# A minibinder for sirohydrochlorin chelatase, mutation by mutation

Our target is sirohydrochlorin chelatase from Cyanophyceae.

Target sequence: MMSAYLLVSHGSRDPRPQVAMEELGQLVSAQLGNGKHLVGIAALELQPQPLYQQIQDFAGVALREGVKSLEIVPVFLLPGVHVMADIPEQIALAQQALGEDIIIHQHPHLGSHGDLVTLLSQQMATIPAETTILLAHGSRRPGSLEPIETIAAQLGAVTAYWAVAPSLESRIQALVAAGQTKVAILPYFLFTGGITDAIALSIERLKLQFPTVTFQLAAPLGASRELAEIIGDLLTSPLVETQGILN

Starting binder: MIRVRKGKDEDGEYYDIELLIKGVYIFQRARTDESLIDSLKRRLTPEQLEEFLEKFEEDPENLDIEFDN

Backbone model:
Amino acid sequence: MMSAYLLVSHGSRDPRPQVAMEELGQLVSAQLGNGKHLVGIAALELQPQPLYQQIQDFAGVALREGVKSLEIVPVFLLPGVHVMADIPEQIALAQQALGEDIIIHQHPHLGSHGDLVTLLSQQMATIPAETTILLAHGSRRPGSLEPIETIAAQLGAVTAYWAVAPSLESRIQALVAAGQTKVAILPYFLFTGGITDAIALSIERLKLQFPTVTFQLAAPLGASRELAEIIGDLLTSPLVETQGILN
Amino acid sequence: MIRVRKGKDEDGEYYDIELLIKGVYIFQRARTDESLIDSLKRRLTPEQLEEFLEKFEEDPENLDIEFDN
Repeated sequence: MMSAYLLVSHGSRDPRPQVAMEELGQLVSAQLGNGKHLVGIAALELQPQPLYQQIQDFAGVALREGVKSLEIVPVFLLPGVHVMADIPEQIALAQQALGEDIIIHQHPHLGSHGDLVTLLSQQMATIPAETTILLAHGSRRPGSLEPIETIAAQLGAVTAYWAVAPSLESRIQALVAAGQTKVAILPYFLFTGGITDAIALSIERLKLQFPTVTFQLAAPLGASRELAEIIGDLLTSPLVETQGILN
Repeated sequence: MIRVRKGKDEDGEYYDIELLIKGVYIFQRARTDESLIDSLKRRLTPEQLEEFLEKFEEDPENLDIEFDN
């Protein structure tokens, strides 16, 4: 029986996240095995066509293979407006256009999977440090930082944010004042791109400002076999009608 | 664009099929010649399929073929 899976990302002006998504799609396809599947990639923004059209186009390919359901995973680390509103709205538009020919199921977003914390913990363990900073983008939207604070507590890390307080610099100033000399920075970002480039430059400046401190910046998660396994698990896991059970 | 490449893993030989259709990348893996050809029949023109089959028979071990549109 043929299965159809669609990975939905944010979209980016930088080509590196798109290349990473293509690599990730191929890794997911490889891990699902035996060729009874289609794995597509689509993006919510910055594409020639809106997401609902991308879903319809993928569904058209799947229908020619006799597939009756389409499984979608949002490849997002956080349950923001895109995950909670924009993607469901685009799916609803596509479902309306497709009628009953194919049924679209939205699975939990990537960041909701418990193995993501395990993966981050393994990455953290490779970097000897007195303190690890989990560095995320951050947002002024109320409640937006809470999922990141929860993950940091599970990791035994402290938080810093690129766009809001507490900043990376303010956290490092406090750690240095507390006598810390070895700091790891774990970026809570999927792929290398413009913001992670800016983060790397910021850390080079901090090394100059605090020359007695060792700073180590981890790579973003990237298109890895481990991440593909998590996505495959989300795609193939049974859905539960109430969201509270899946949290 | 449609691209077909042969590879190997721990489970044996495979074919990776990559499609770009109206801006959507789609990936599929086939493990048998029959399932590969079956998939390509749905997507290639008769002329492209004939070209594929000629190259497939000529050098099946180093298959790496791309078709435009």

Structures and outcomes alike are computed here: each effect reflects how a structure prediction model rates the interface, and no experiment has confirmed any of them.

## 1. F27N/R29L

Our first mutant changes two neighbors on the binder's third strand, F27N and R29L. Where they are made, this binder's predicted affinity slips. F27 starts out against the target's E22, G25 and Q26, and its backbone pairs with V39. N27 keeps the pairing and Q26, loses E22 and G25, and gains a hydrogen bond to S29. L29 still touches A30, but its backbone now bonds to S29 instead of G35. A likely reason is that small, polar asparagine replaces a large hydrophobic surface, though the two mutations can't be separated. The starting design remains the running best.

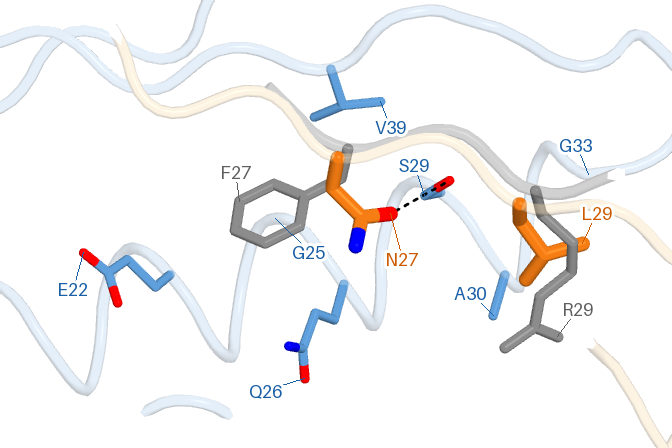
Close-up of F27N/R29L, with the old side chains in gray, the new ones in orange and the target's E22, G25, Q26, S29, A30, G33 and V39 in blue. Here and below, any dashes link polar atoms that lie close in one sampled model; a bond that most other predictions lack is treated as absent in the text.

## 2. K22H/R29Y

Next come K22H, in the loop before strand 3, and R29Y, on the strand itself. This mutant's affinity probably sinks below the running best. K22 lies against the target's D57; H22 stays there and adds a hydrogen bond. R29 touches only A30, while Y29 spreads over S29, A30, G33, N34 and H37, and keeps its backbone pairing with G35. So we have more contacts and a poorer prediction. The contacts don't explain that, and we can't say which mutation is to blame. The running best stands.

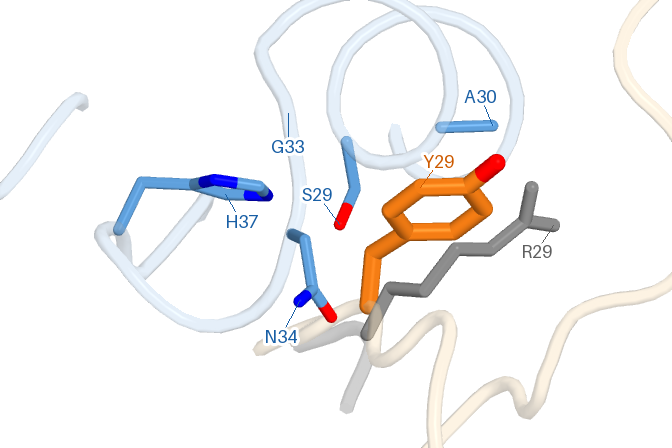
Close-up of R29Y, with the target's S29, A30, G33, N34 and H37.

## 3. V24D/R29K

Now V24D and R29K, both on strand 3. This mutant, set against the running best, is predicted to be a much weaker binder of the target. V24 rests on the target's Q54, and R29 on A30. For the mutant, the model offers no placement we can trust, so there are no new contacts to read. One plausible cause is the charge that aspartate brings to a spot held by a hydrophobic valine. R29K is there too, however, and may share the blame. We keep the running best.

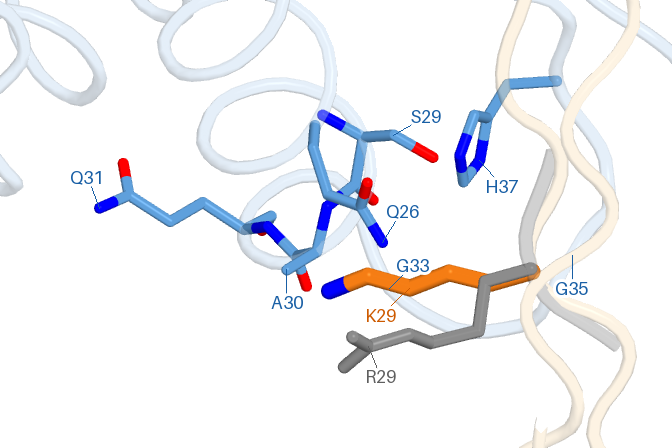
Close-up of R29K, with the mutant laid onto the earlier design's pose and the target's Q26, S29, A30, Q31, G33, G35 and H37.

## 4. R29H

This time position 29 changes alone: R29H. Under this mutation, binding to the target is predicted to be unaffected. H29 still touches the target's A30 and still pairs through its backbone with G35. It also reaches S29, by contact and by a backbone hydrogen bond, and the binder's D16 now touches Q26. Histidine is polar like arginine and keeps the original contacts, which may be why so little changes. A level result isn't carried forward, so arginine stays.

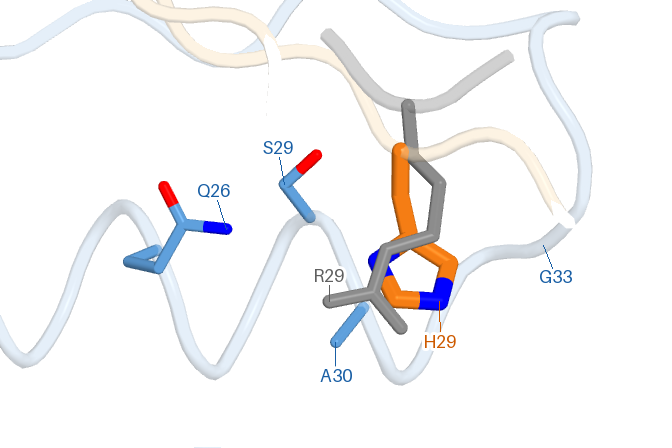
Close-up of R29H, with the target's Q26, S29, A30 and G33.

## 5. I21E/K22E

Here two adjacent residues become acidic: I21E at the end of strand 2, and K22E in the loop that follows. Where they are made, this binder's predicted affinity slips. In the running best, I21 only grazes the target's V61, while K22 lies on D57. The mutant has no reliably modelled contacts at either position. The simplest inference is that K22E puts a negative charge near the negative D57, where a positive one used to be. I21E may contribute too. The running best is unchanged.

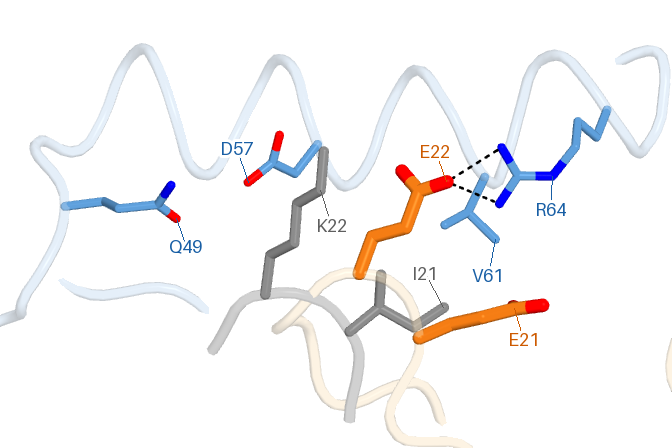
Close-up of I21E/K22E, with the target's Q49, D57, V61 and R64.

## 6. R5Q

R5Q is a single mutation on strand 1. This mutant's affinity probably stays level with the running best. R5 makes only slight contact with the target's Q26, and Q5 makes no lasting contact at all. With so little touching to begin with, there is probably little to lose. R5 stays.

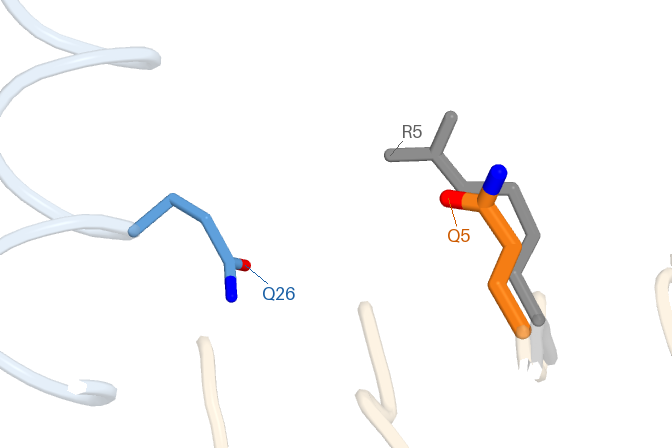
Close-up of R5Q, with the target's Q26.

## 7. F27V

We return to position 27, in the middle of strand 3, with F27V alone. This mutant, set against the running best, is predicted to be a stronger binder of the target. V27 gives up the target's E22 but holds G25 and Q26, along with the backbone pairing to V39. Elsewhere, the binder's E10 and D11 form salt bridges with R225, and Y25 bonds to Q26; D16 loses its bond to Q26, and I26 its contact with L38. Since the mutation is alone, it gets the credit. Perhaps a smaller side chain that is still hydrophobic suits this spot better. F27V is carried forward into a new running best.

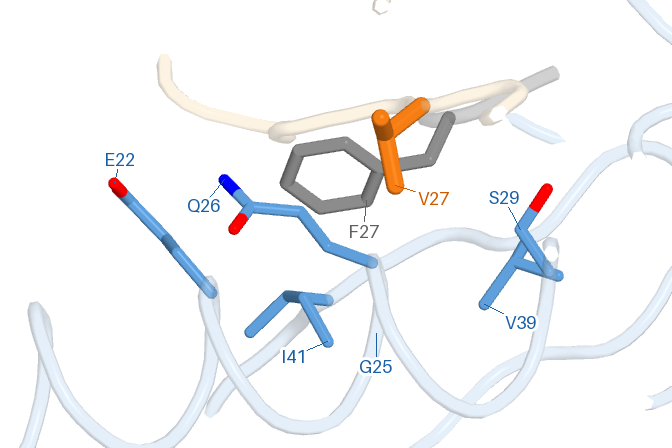
Close-up of F27V, with the target's E22, G25, Q26, S29, V39 and I41.

## 8. E18Y/Y25Q

On top of F27V we now place E18Y, on strand 2, and Y25Q, on strand 3. Under this pair, binding to the target is predicted to be better. E18 barely meets the target's Q26, whereas Y18 lies against E22. Q25 gives up the side-chain contact with I41 and the bond to Q26, but keeps E22 and the backbone pairing with I41. I17 gains a backbone bond to Q26, while R29 loses its backbone pairing with G35. One likely help is that E18Y removes a negative charge close to the acidic E22. The gain belongs to the pair, and both mutations join the running best.

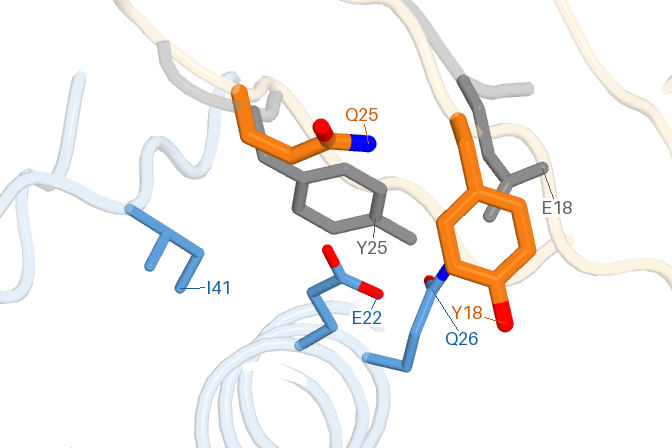
Close-up of E18Y/Y25Q, with the target's E22, Q26 and I41.

## 9. D59N

D59N sits in a loop near the binder's C-terminal end. Where it is made, this binder's predicted affinity is preserved. Neither D59 nor N59 has a steady contact with the target. Other contacts do shift: the binder's R3 forms a salt bridge with E22, while D11 loses the one with R225. But a residue that sits away from the target probably has little direct say in binding. D59 stays in the running best.

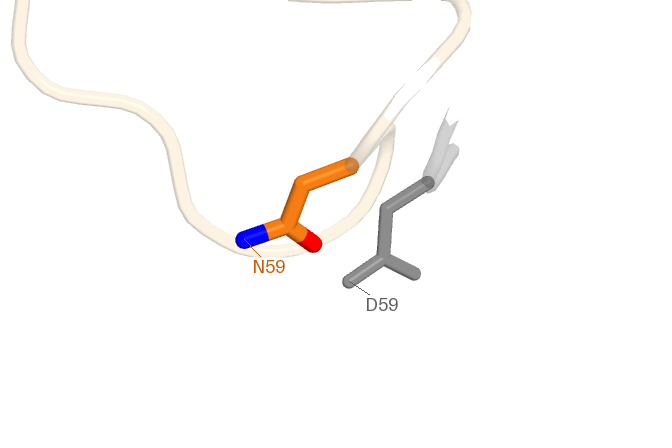
Close-up of D59N, with the old binder laid onto the new pose and no target residue near enough to be drawn.

## 10. D9K/I21E

Next, D9K in a loop near the start of the binder, together with I21E on strand 2. This mutant's affinity probably stays level with the running best. D9 has a salt bridge with the target's R225; K9, its charge reversed, bridges to E23 instead. I21 loses its contact with V61, and E21 finds a salt bridge with R64. Each new charge meets an opposite one, which may be what keeps the balance. K22 does lose its contact with D57. Neither mutation is carried forward.

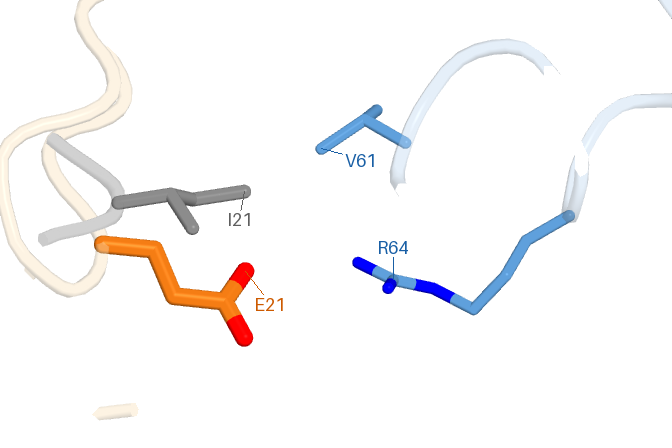
Close-up of I21E, with the target's V61 and R64.

## 11. I21D/I26F

Position 21 again, now as I21D, joined by I26F on strand 3. This mutant, set against the running best, is predicted to be a much weaker binder of the target. D21 leaves V61 and makes a backbone bond to Q26. F26 still touches F58 and V61, and its backbone pairs with V39. A possible weakness is D21: it has an acid's charge but, unlike E21 before it, no salt bridge with R64. The bulkier F26 can't be cleared, though. The running best holds.

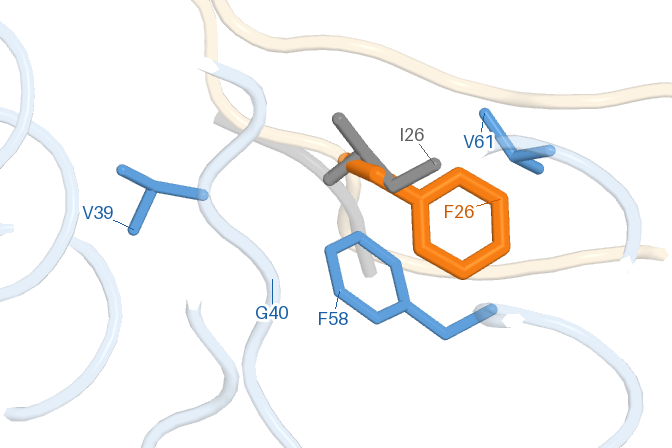
Close-up of I26F, with the target's V39, G40, F58 and V61.

## 12. V27I/Q28R

V27I and Q28R are side by side on strand 3. Under them, binding to the target is predicted to be far worse. V27 touches the target's G25, Q26 and V39. Q28 touches G35, its side chain bonds to G35's backbone, and its own backbone bonds to Q26. None of this can be followed in the mutant, which the model fails to place with confidence. Both new side chains are larger, so crowding is a fair guess, but only a guess. We go back to V27 and Q28.

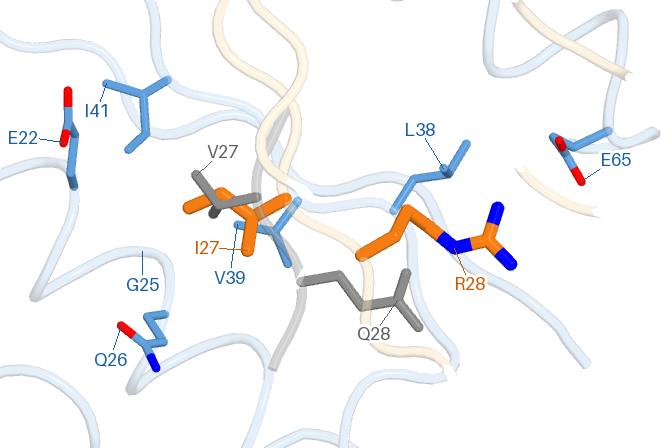
Close-up of V27I/Q28R, with the target's E22, G25, Q26, L38, V39, I41 and E65.

## 13. V27S

Now V27S, alone. Where it is made, this binder's predicted affinity falls steeply. V27 has its contacts with the target's G25, Q26 and V39; S27 has no dependable placement. Serine is smaller and polar, so the likely loss is valine's hydrophobic surface. With no second mutation to share the blame, this is a clear prediction about position 27. Valine stays.

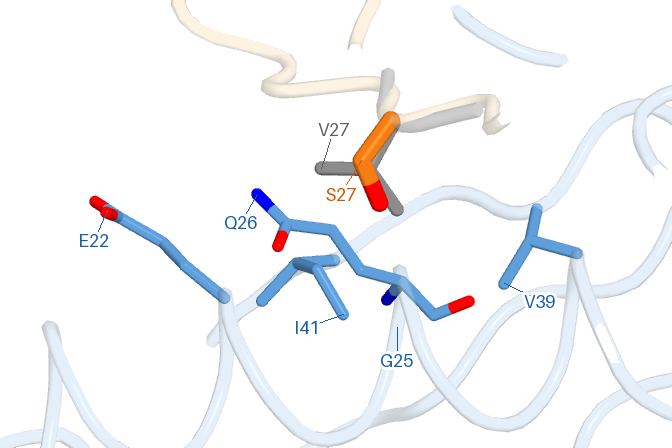
Close-up of V27S, with the target's E22, G25, Q26, V39 and I41.

## 14. K22P/R29Q

K22P, in the loop, is joined by R29Q, on strand 3. This mutant's affinity probably sinks far below the running best. K22 lies on the target's D57. R29 has a salt bridge with E23, touches Q26 and A30, and bonds through its backbone to Q26 and S29. The mutant's pose is too uncertain to show what replaces them. Both mutations remove a positive charge that sits near a target acid, which is a reasonable suspect. Neither is kept.

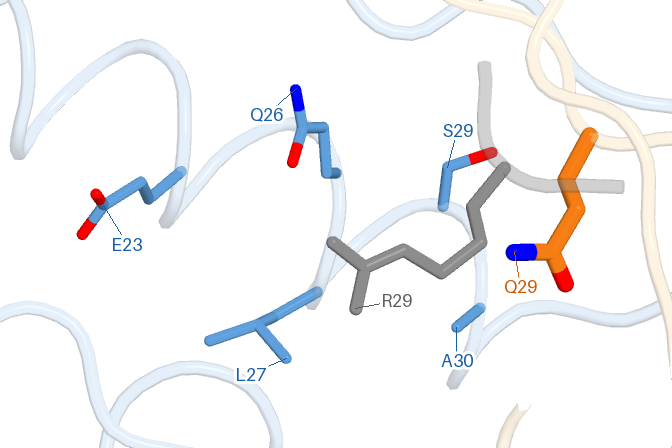
Close-up of R29Q, with the target's E23, Q26, L27, S29 and A30.

## 15. I26K/R42Y

I26K is on strand 3, and R42Y on the first helix. This mutant, set against the running best, is predicted to be a much weaker binder of the target. I26 rests on F58 and V61, while R42 has a salt bridge with E65. Again no trustworthy pose comes back. Lysine would bring charge to a hydrophobic patch, and tyrosine can't replace arginine's charge opposite E65. Either could matter. The running best is untouched.

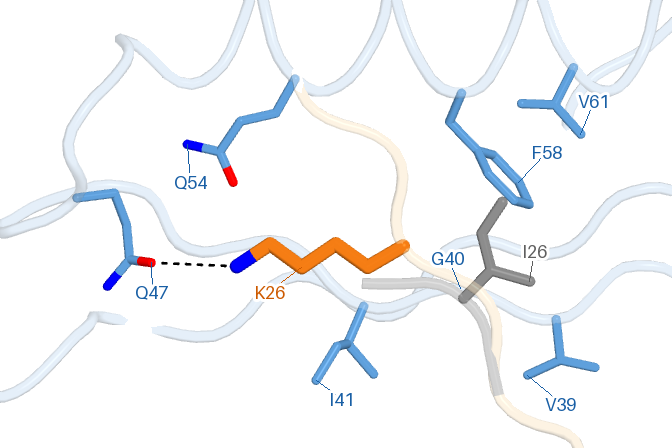
Close-up of I26K, with the target's V39, G40, I41, Q47, Q54, F58 and V61.

## 16. I17L/V27T

I17L on strand 2 goes with V27T on strand 3. Under this pair, binding to the target is predicted to be far worse. T27 keeps every contact V27 had: G25, Q26, V39 and the backbone pairing. L17, however, loses its backbone bond to Q26, and K22 lets go of D57. Threonine is more polar than valine, which may count against it, but the contacts don't settle which mutation does the harm. I17 and V27 remain.

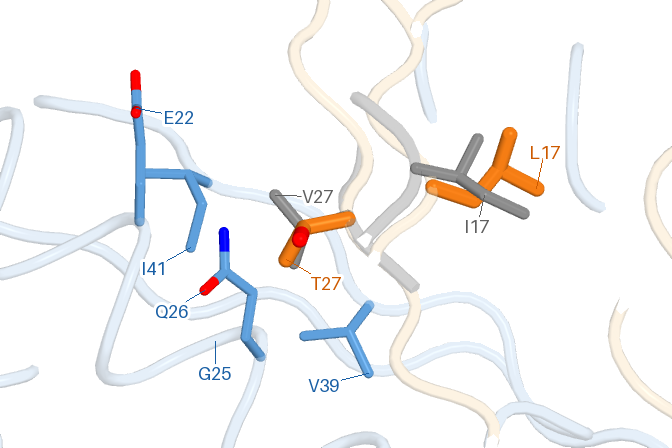
Close-up of I17L/V27T, with the target's E22, G25, Q26, V39 and I41.

## 17. V24I

V24I is a single mutation on strand 3, and a small one. Where it is made, this binder's predicted affinity drops sharply. V24 touches the target's D57 and F58; I24 touches Q54 instead. Nearby, Q28 loses its bonds to Q26 and G35. Isoleucine is just as hydrophobic but larger, so perhaps the extra bulk doesn't fit. V24 stays.

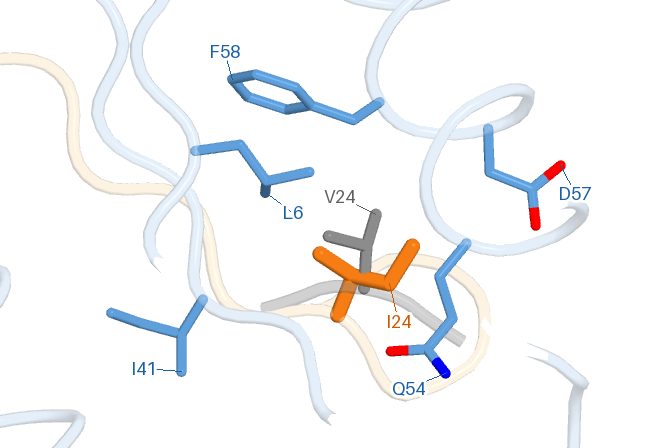
Close-up of V24I, with the target's L6, I41, Q54, D57 and F58.

## 18. I17V/I21V

Last, two isoleucines on strand 2 are trimmed: I17V and I21V. This mutant's affinity probably rises above the running best. V17 keeps the backbone bond to the target's Q26, and V21 keeps its contact with V61. Around them, R3 bridges to E22, Y18 adds Q26, and G23 bonds through its backbone to D57; D11 loses R225, and R29 loses E23. With gains and losses mixed, the contacts don't fully explain the result, and the credit is shared. Both mutations are carried forward.

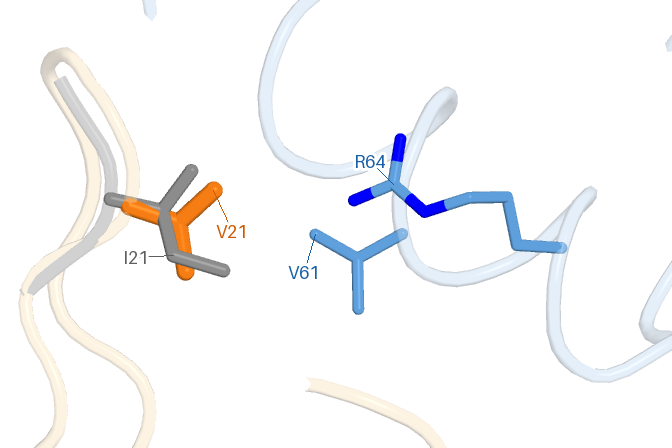
Close-up of I21V, with the target's V61 and R64.

## The final design

This last mutant is the overall best: the starting binder plus I17V, E18Y, I21V, Y25Q and F27V. It is predicted to bind far better than the start, with a confidently modelled interface.

Final binder: MIRVRKGKDEDGEYYDVYLLVKGVQIVQRARTDESLIDSLKRRLTPEQLEEFLEKFEEDPENLDIEFDN

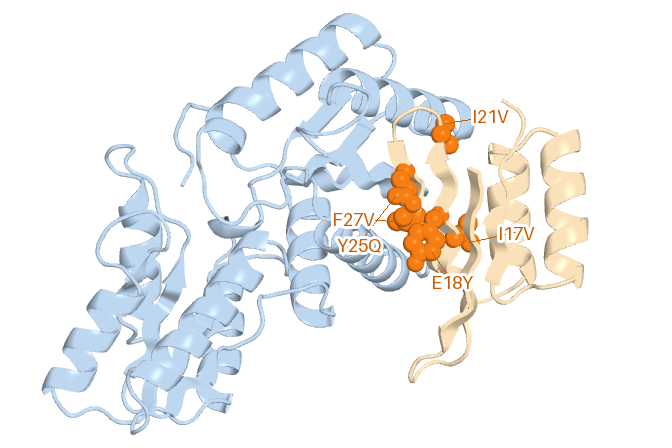
The whole final complex, with the target in pale blue, the binder in pale orange and the side chains that differ from the start as orange spheres.

## What this target wants from a binder

The predictions favor a binder whose third strand pairs with the target's V39 and I41. At position 27, that strand wants valine: phenylalanine is weaker, serine much weaker, and asparagine, isoleucine and threonine all fall short in pairs. Position 24 also wants valine, since even isoleucine costs a lot. Position 26 seems to want isoleucine, against L38 and F58, though lysine and phenylalanine were each tried only alongside another mutation.

On strand 2, valines at 17 and 21 do well together. Glutamate at 21 is tolerated once, beside D9K, but aspartate appears in a much weaker pair. Y18 and Q25, facing E22, also arrive together, so their separate worth is unknown.

Positive charge seems to suit the target's acids: K22 near D57, and R42 and R43 at E65. Replacing K22 never helps, though always in company, and R43 is never tested. At position 29, arginine and histidine look equal, while leucine, tyrosine, lysine and glutamine all appear in weaker pairs.

What to avoid, then, is polar or oversized side chains at 27, extra bulk at 24, and acid beside D57. And don't simply count contacts: R29Y gains several in a mutant that is still predicted to be weaker.